Changing side chains on a minibinder for an HPA2-related acetyltransferase

The target is a histone acetyltransferase HPA2/related acetyltransferase from Hahella.

Target sequence: MKIRRAFSEECVVLSEIAMESKAVWGYSQEFMDACQAELTYSEDYMSRHTVYTAVARSGEIAGFYSLRALSPVCTEMDALFVRPDYMRQGVGRALIEHAVLWAYQCGYHLMMIQGDPNAAGFYQTFGATLIGYADSTRFPGRKLPLFQIALIDQVSAISASL

Starting binder sequence: GDEEIARLGREIREKAKAGDADEVIALVERLVSGDLSEERKAAIANIMVDAIDILSDEDAKNEIYRILFRVFFPRPRDGRA

Co-folded model of the target and the binder:
């Protein structure tokens, strides 16, 4: 498995991965249809975000993340998705570790994450700090966990675990 | 304007260095209470992250994190991972 920067033309396959990955949680078709616009990436999106892919030995893209700069010192993880066939094989952890190290090296201090409630355990196990919840405006009762990563602390934790 | 944001930012940094956590939060709330253009949001984020980096009071840091989310994500998106 190798992690490399995505090519802009890969936006179509990344959109497919995002939809397939999100669907694993068992959301209704109505919910998935409502999310489609948010999970359909354009070449313009690819040019405005930092996007890295995890590529299997076969050459298949197993997963990706994207980051959006909010300021020179604050970035958001806008996406983190793993293709269903590659789930629970360490791909998600490798991607978020890469994102943290990359962002730290670029001079960011803080990474902000709005997560899917079904992914909260993943973020907490990785070491992101839960700071609260946002209410979905589209789906009453749905709570989106909010995480922060202080990049210097998490880089130190990654280094200590090696 | 931009001069006002810069002035508040300097005051926030001074109070954070002094350990005046309650005053930092009050000043941050003033900083974000006006109309926020996208350009102002970026400048405000720098000020708030700088304060988080200086403060040792964990409750104050967590409050600033919540304010950052409110500023940048007033309408949460359900298509997140």

All structures and effects on binding described here come from computer prediction, not from experiment.

The first variant carries R80Q, in the binder's C-terminal tail, where the arginine forms salt bridges with target E76 and D78. Predicted affinity is essentially unchanged, so the starting design remains the parent, the design on which further changes are made. Glutamine hydrogen-bonds to both acids, suggesting that a neutral donor can stand in for the charge.

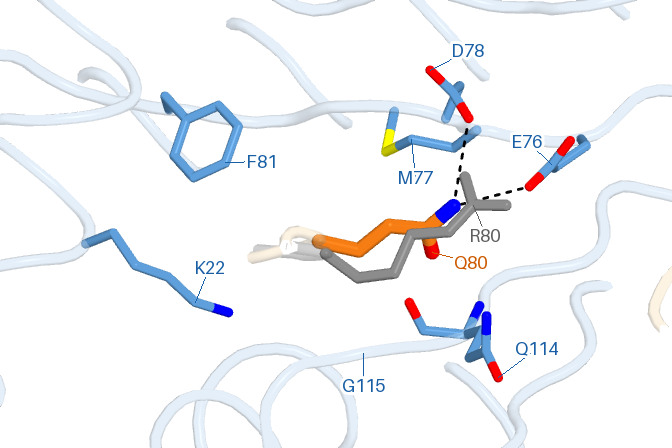
R80Q near target K22, E76 and D78, with the old side chain gray, the new one orange and target residues blue. These views use one predicted model apiece and draw its polar contacts as dashes; some don't hold up in repeat predictions, and the text doesn't count them.

F69L alters the binder's fourth helix, where phenylalanine lies against target M112, I113, I131, L146 and F147. The modelled interaction gets much weaker. Leucine no longer reaches I113 or F147, and probably fills this hydrophobic site less well than a flat ring.

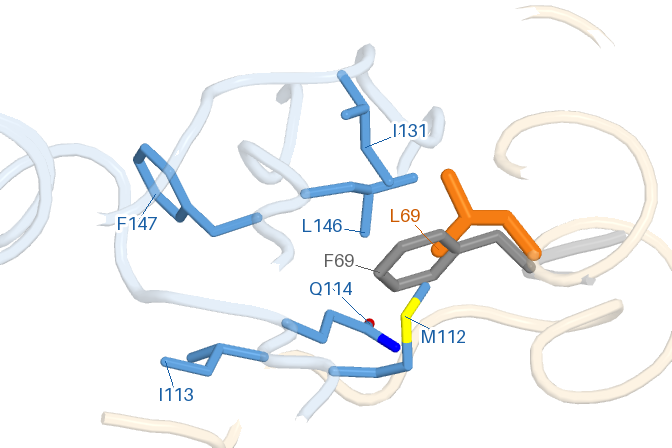
F69L among target M112, I113, I131, L146 and F147.

The next variant pairs F69R with V49T in the third helix, where valine touches target V73, H109 and L110. The result is a large predicted loss, and the binder cannot be placed reliably. Burying a charge among nonpolar residues is a plausible cause, though the threonine may contribute.

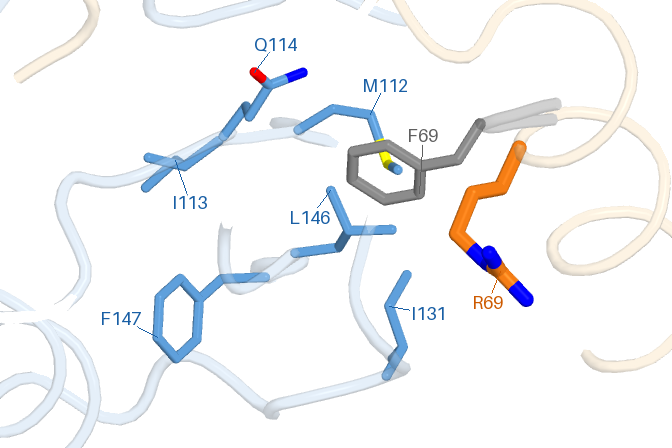
F69R with target M112, I131, L146 and F147.

F72M and P76F come together. Binder F72, in the fourth helix, rests on target L70, and the tail's P76 on target A134. The modelled interaction is about as strong as before, and the parent stays. Methionine keeps L70 and the new ring adds target Q114 and L146, but binder A81 loses a hydrogen bond to target Y123, so gains and losses may cancel.

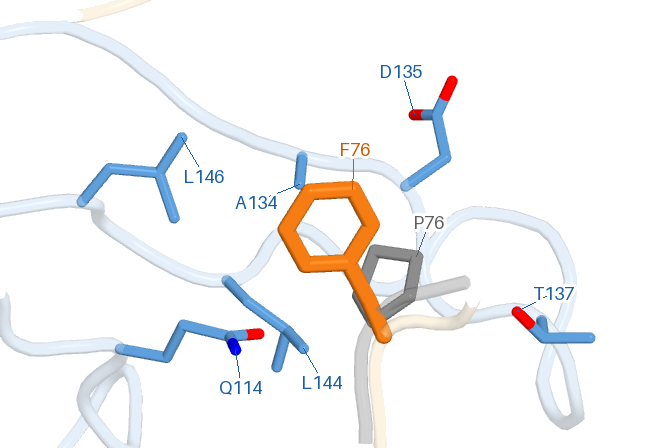
P76F near target Q114, A134 and L146.

F72L and F73L replace neighboring rings at the end of the fourth helix. Both touch target L70, and F73 also meets target E76 and M112. The pair is expected to enhance affinity, and this variant becomes the parent. The leucines keep those contacts, and L72 adds target C74, although a few contacts elsewhere disappear. Smaller side chains may settle better against these target strands, but neither change can be credited alone.

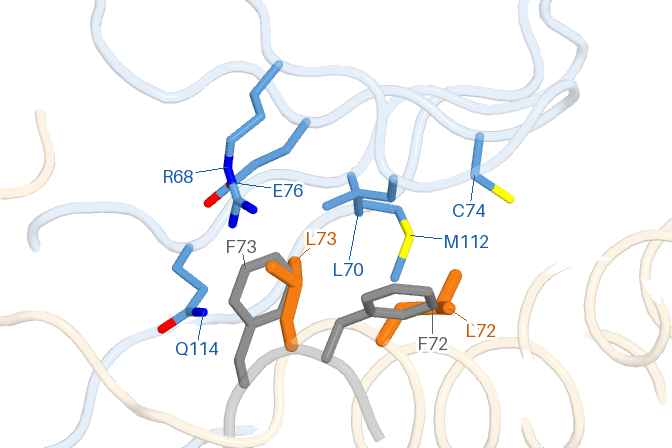
F72L and F73L beside target L70, C74, E76 and M112.

Y65F removes the hydroxyl from a fourth-helix tyrosine lying against target L110, I131 and Q148. A predicted loss follows. Phenylalanine touches the same residues, so the contacts offer no direct explanation. The hydroxyl does hydrogen-bond to Q148 in the starting design's model, which hints at a polar role.

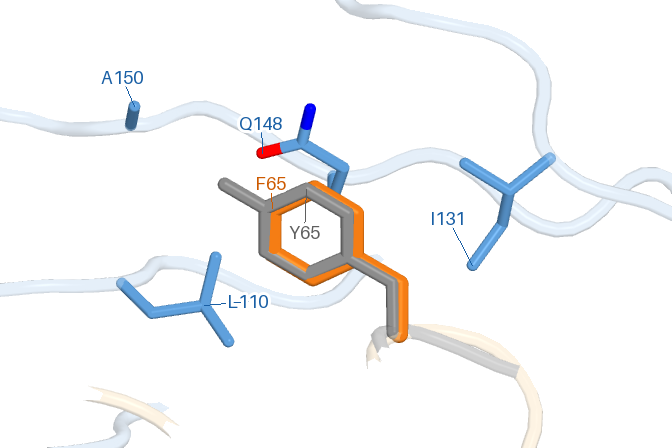
Y65F with target L110, I131 and Q148.

L68Y and F69M change a fourth-helix leucine that only grazes target L110 and M112, along with the ring seated by target I131 and L146. Together they are expected to reduce affinity sharply, and no trustworthy binding arrangement emerges. Losing the ring may be enough, as with F69L, but the bulky tyrosine could also interfere.

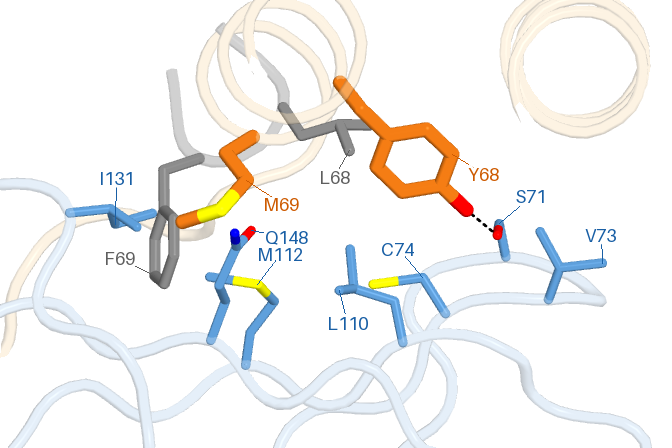
L68Y and F69M near target L110, M112 and I131.

A42I, at a third-helix alanine touching target P72, is combined with D78S in the tail. The binder's aspartate forms a salt bridge with target R142, hydrogen-bonds to target S136 and lies against target F139. The modelled interaction weakens. Isoleucine still touches P72, while serine gains a side-chain hydrogen bond to target E38 but gives up the salt bridge and the S136 bond. Those losses are the likelier cause.

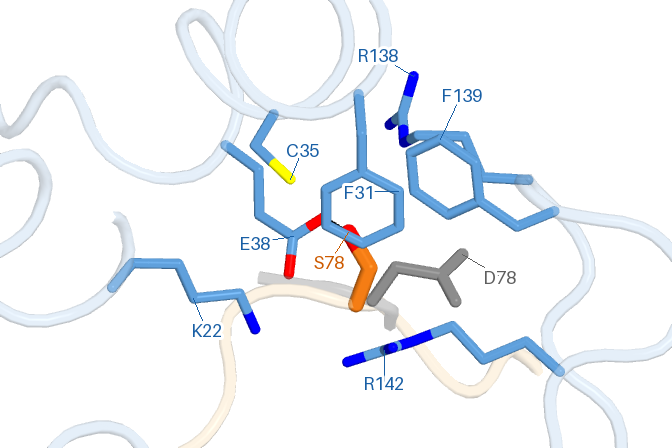
D78S among target K22, E38, F139 and R142.

F69H and L73I change the binder's ring beside target M112, I131 and L146, and its leucine on target L70, E76 and M112. Predicted affinity holds about level, and the parent is retained. Isoleucine keeps the leucine's partners. Histidine loses I113 but hydrogen-bonds to the backbone of target F147. A flat ring with a satisfied polar group may therefore serve where leucine does poorly, although L73I could be compensating.

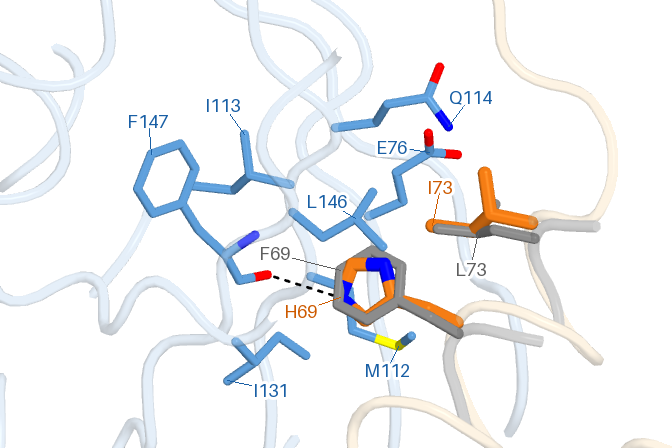
F69H and L73I with target E76, M112, I131, L146 and F147.

Another variant joins N46Q, at a third-helix contact with target V73, to D78Y, which replaces the binder's partner for target S136 and R142. This is expected to reduce affinity. Glutamine keeps V73, and tyrosine reaches target C35 and hydrogen-bonds to target R138. However, the salt bridge goes, as do backbone bonds from the tail to target K22 and E38. The added surface apparently cannot replace this polar network.

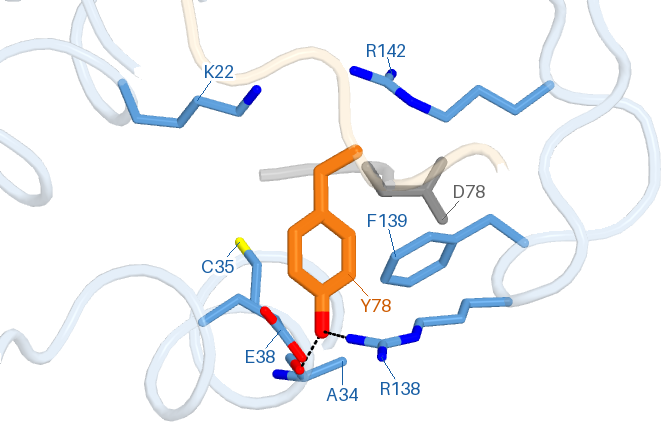
D78Y near target C35, E38, R138, F139 and R142.

D78T changes that same binder aspartate, bonded to target S136 and R142, on its own. The prediction is a loss of affinity. Threonine hydrogen-bonds to target E38 and touches R138 and F139, but engages neither S136 nor R142. All three replacements lack the salt bridge and the S136 bond, which points to the carboxylate as the useful feature.

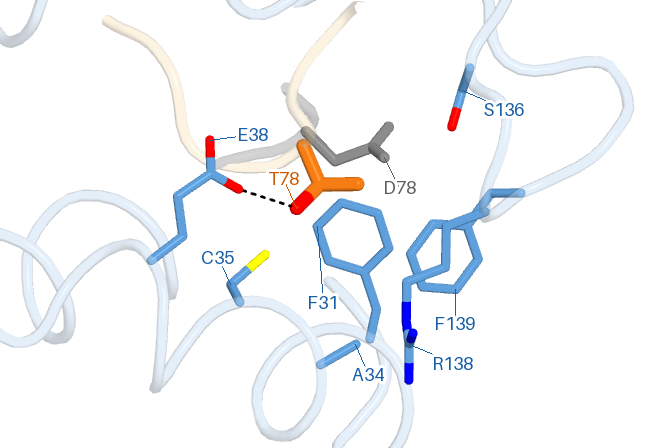
D78T with target E38, S136, R138 and F139.

D53E lengthens a third-helix acid that makes only marginal contact with target H109 in the parent. It brings a predicted gain and is carried forward with the two leucines. Glutamate rests against H109 and hydrogen-bonds to it, probably because the extra methylene puts the carboxylate within easier reach. The tail also picks up contacts with target T137 and A79.

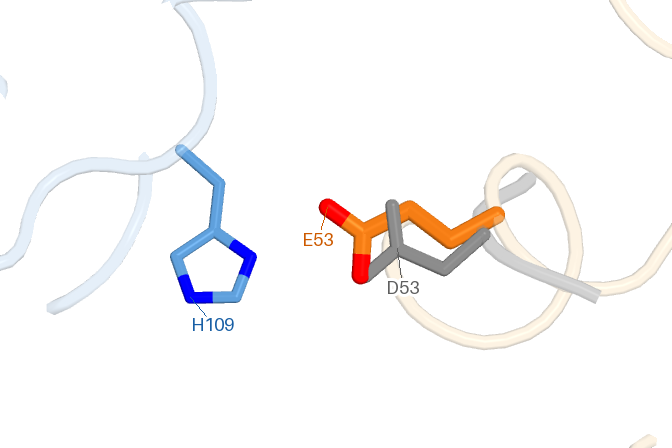
D53E beside target H109.

R66M replaces a fourth-helix arginine that touches target I131 and hydrogen-bonds to its backbone. The modelled interaction is little changed, so arginine stays. Methionine lies against target I131, G132 and L146, while binder N62 takes over the backbone bond, which may explain the tolerance.

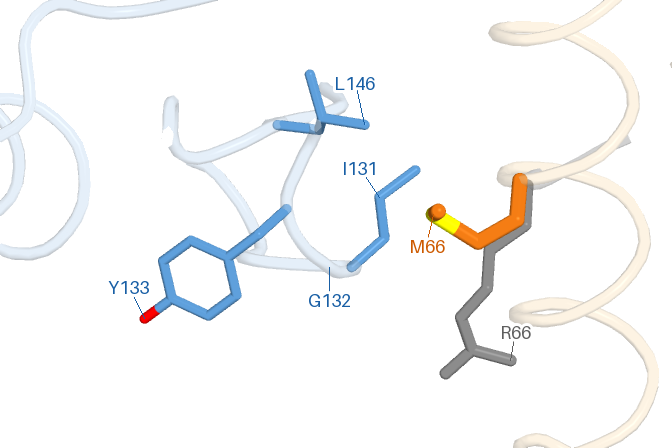
R66M near target I131, G132 and L146.

A45Y enlarges a third-helix alanine that just brushes target S71, V73 and C74. Affinity is expected to fall steeply. Tyrosine contacts S71, and the other contacts shift too little to explain such a drop. One possibility is that the gap is too tight for a ring.

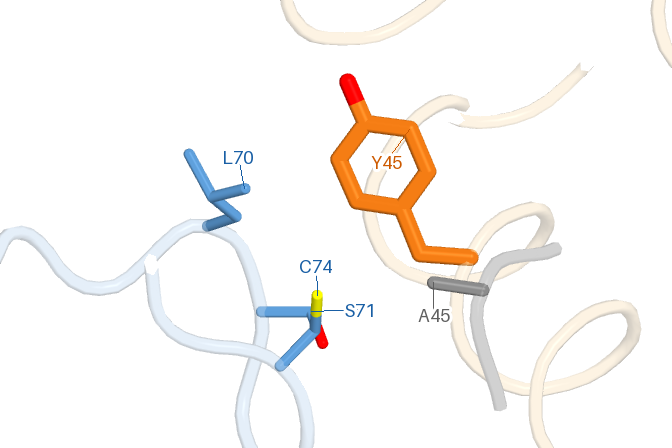
A45Y with target L70, S71 and C74.

L72I and P76T alter the binder's leucine on target L70 and C74 and its proline along target A134, D135 and T137. The modelled interaction gets weaker. Threonine hydrogen-bonds to the backbone of D135 and T137, but isoleucine loses C74. Branching near the backbone may suit the helix poorly, or the tail may miss proline's rigidity, and the two effects cannot be separated.

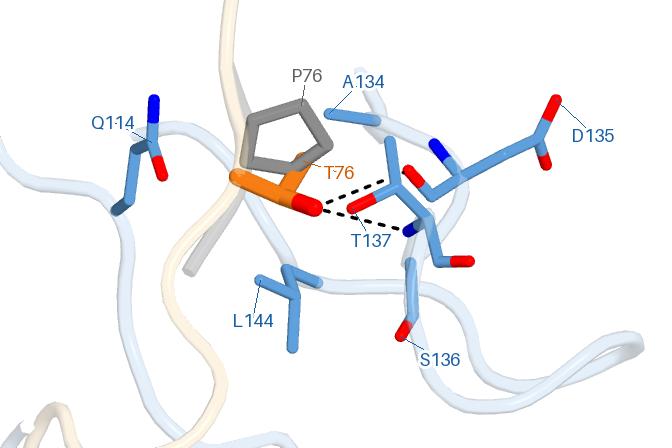
P76T along target A134, D135, S136 and T137.

F69Q and L72V replace the binder's ring in the hydrophobic site around target I131 and its leucine on target L70 and C74. The predicted loss is large. Glutamine retains only target M112 and L146, and valine only L70, so both patches are probably underfilled.

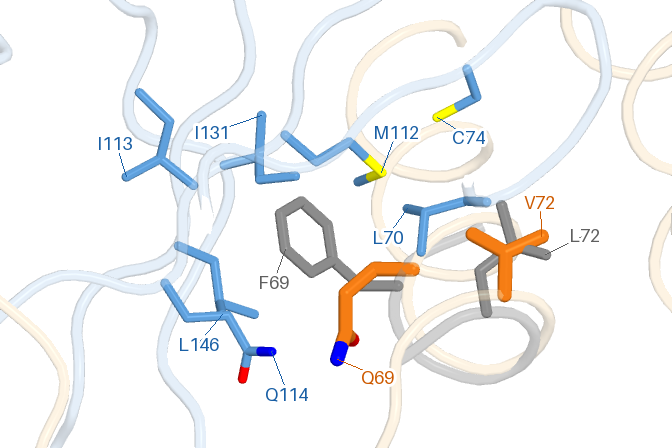
F69Q and L72V near target L70, C74, M112, I131 and L146.

The best design overall carries D53E, F72L and F73L. Its interface is modelled with confidence, and it is expected to bind much more strongly than the starting design.

Final binder sequence: GDEEIARLGREIREKAKAGDADEVIALVERLVSGDLSEERKAAIANIMVDAIEILSDEDAKNEIYRILFRVLLPRPRDGRA

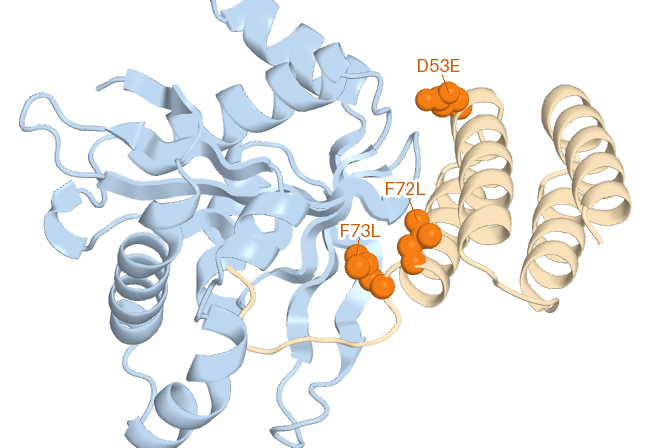
The final complex, with the target pale blue, the binder pale orange and the changed side chains as orange spheres.

Against this target, the predictions favor a flat ring at binder position 69, in the site formed by target M112, I113, I131, L146 and F147. Phenylalanine fits, and histidine is tolerated alongside L73I. Beside it they favor tyrosine at binder position 65, near target Q148, and the leucine pair at 72 and 73, over target L70. Two binder acids support the modelled interface: glutamate at 53 reaches target H109, and aspartate at 78 engages target S136 and R142.

Binder positions 66 and 80 appear more forgiving, accepting methionine and glutamine respectively. The changes to avoid, by these predictions, are removing the ring at 69, the hydroxyl at 65 or the carboxylate at 78, and placing a bulky ring at 45. Isoleucine and valine at 72 are also suspect, though each appears only with another change.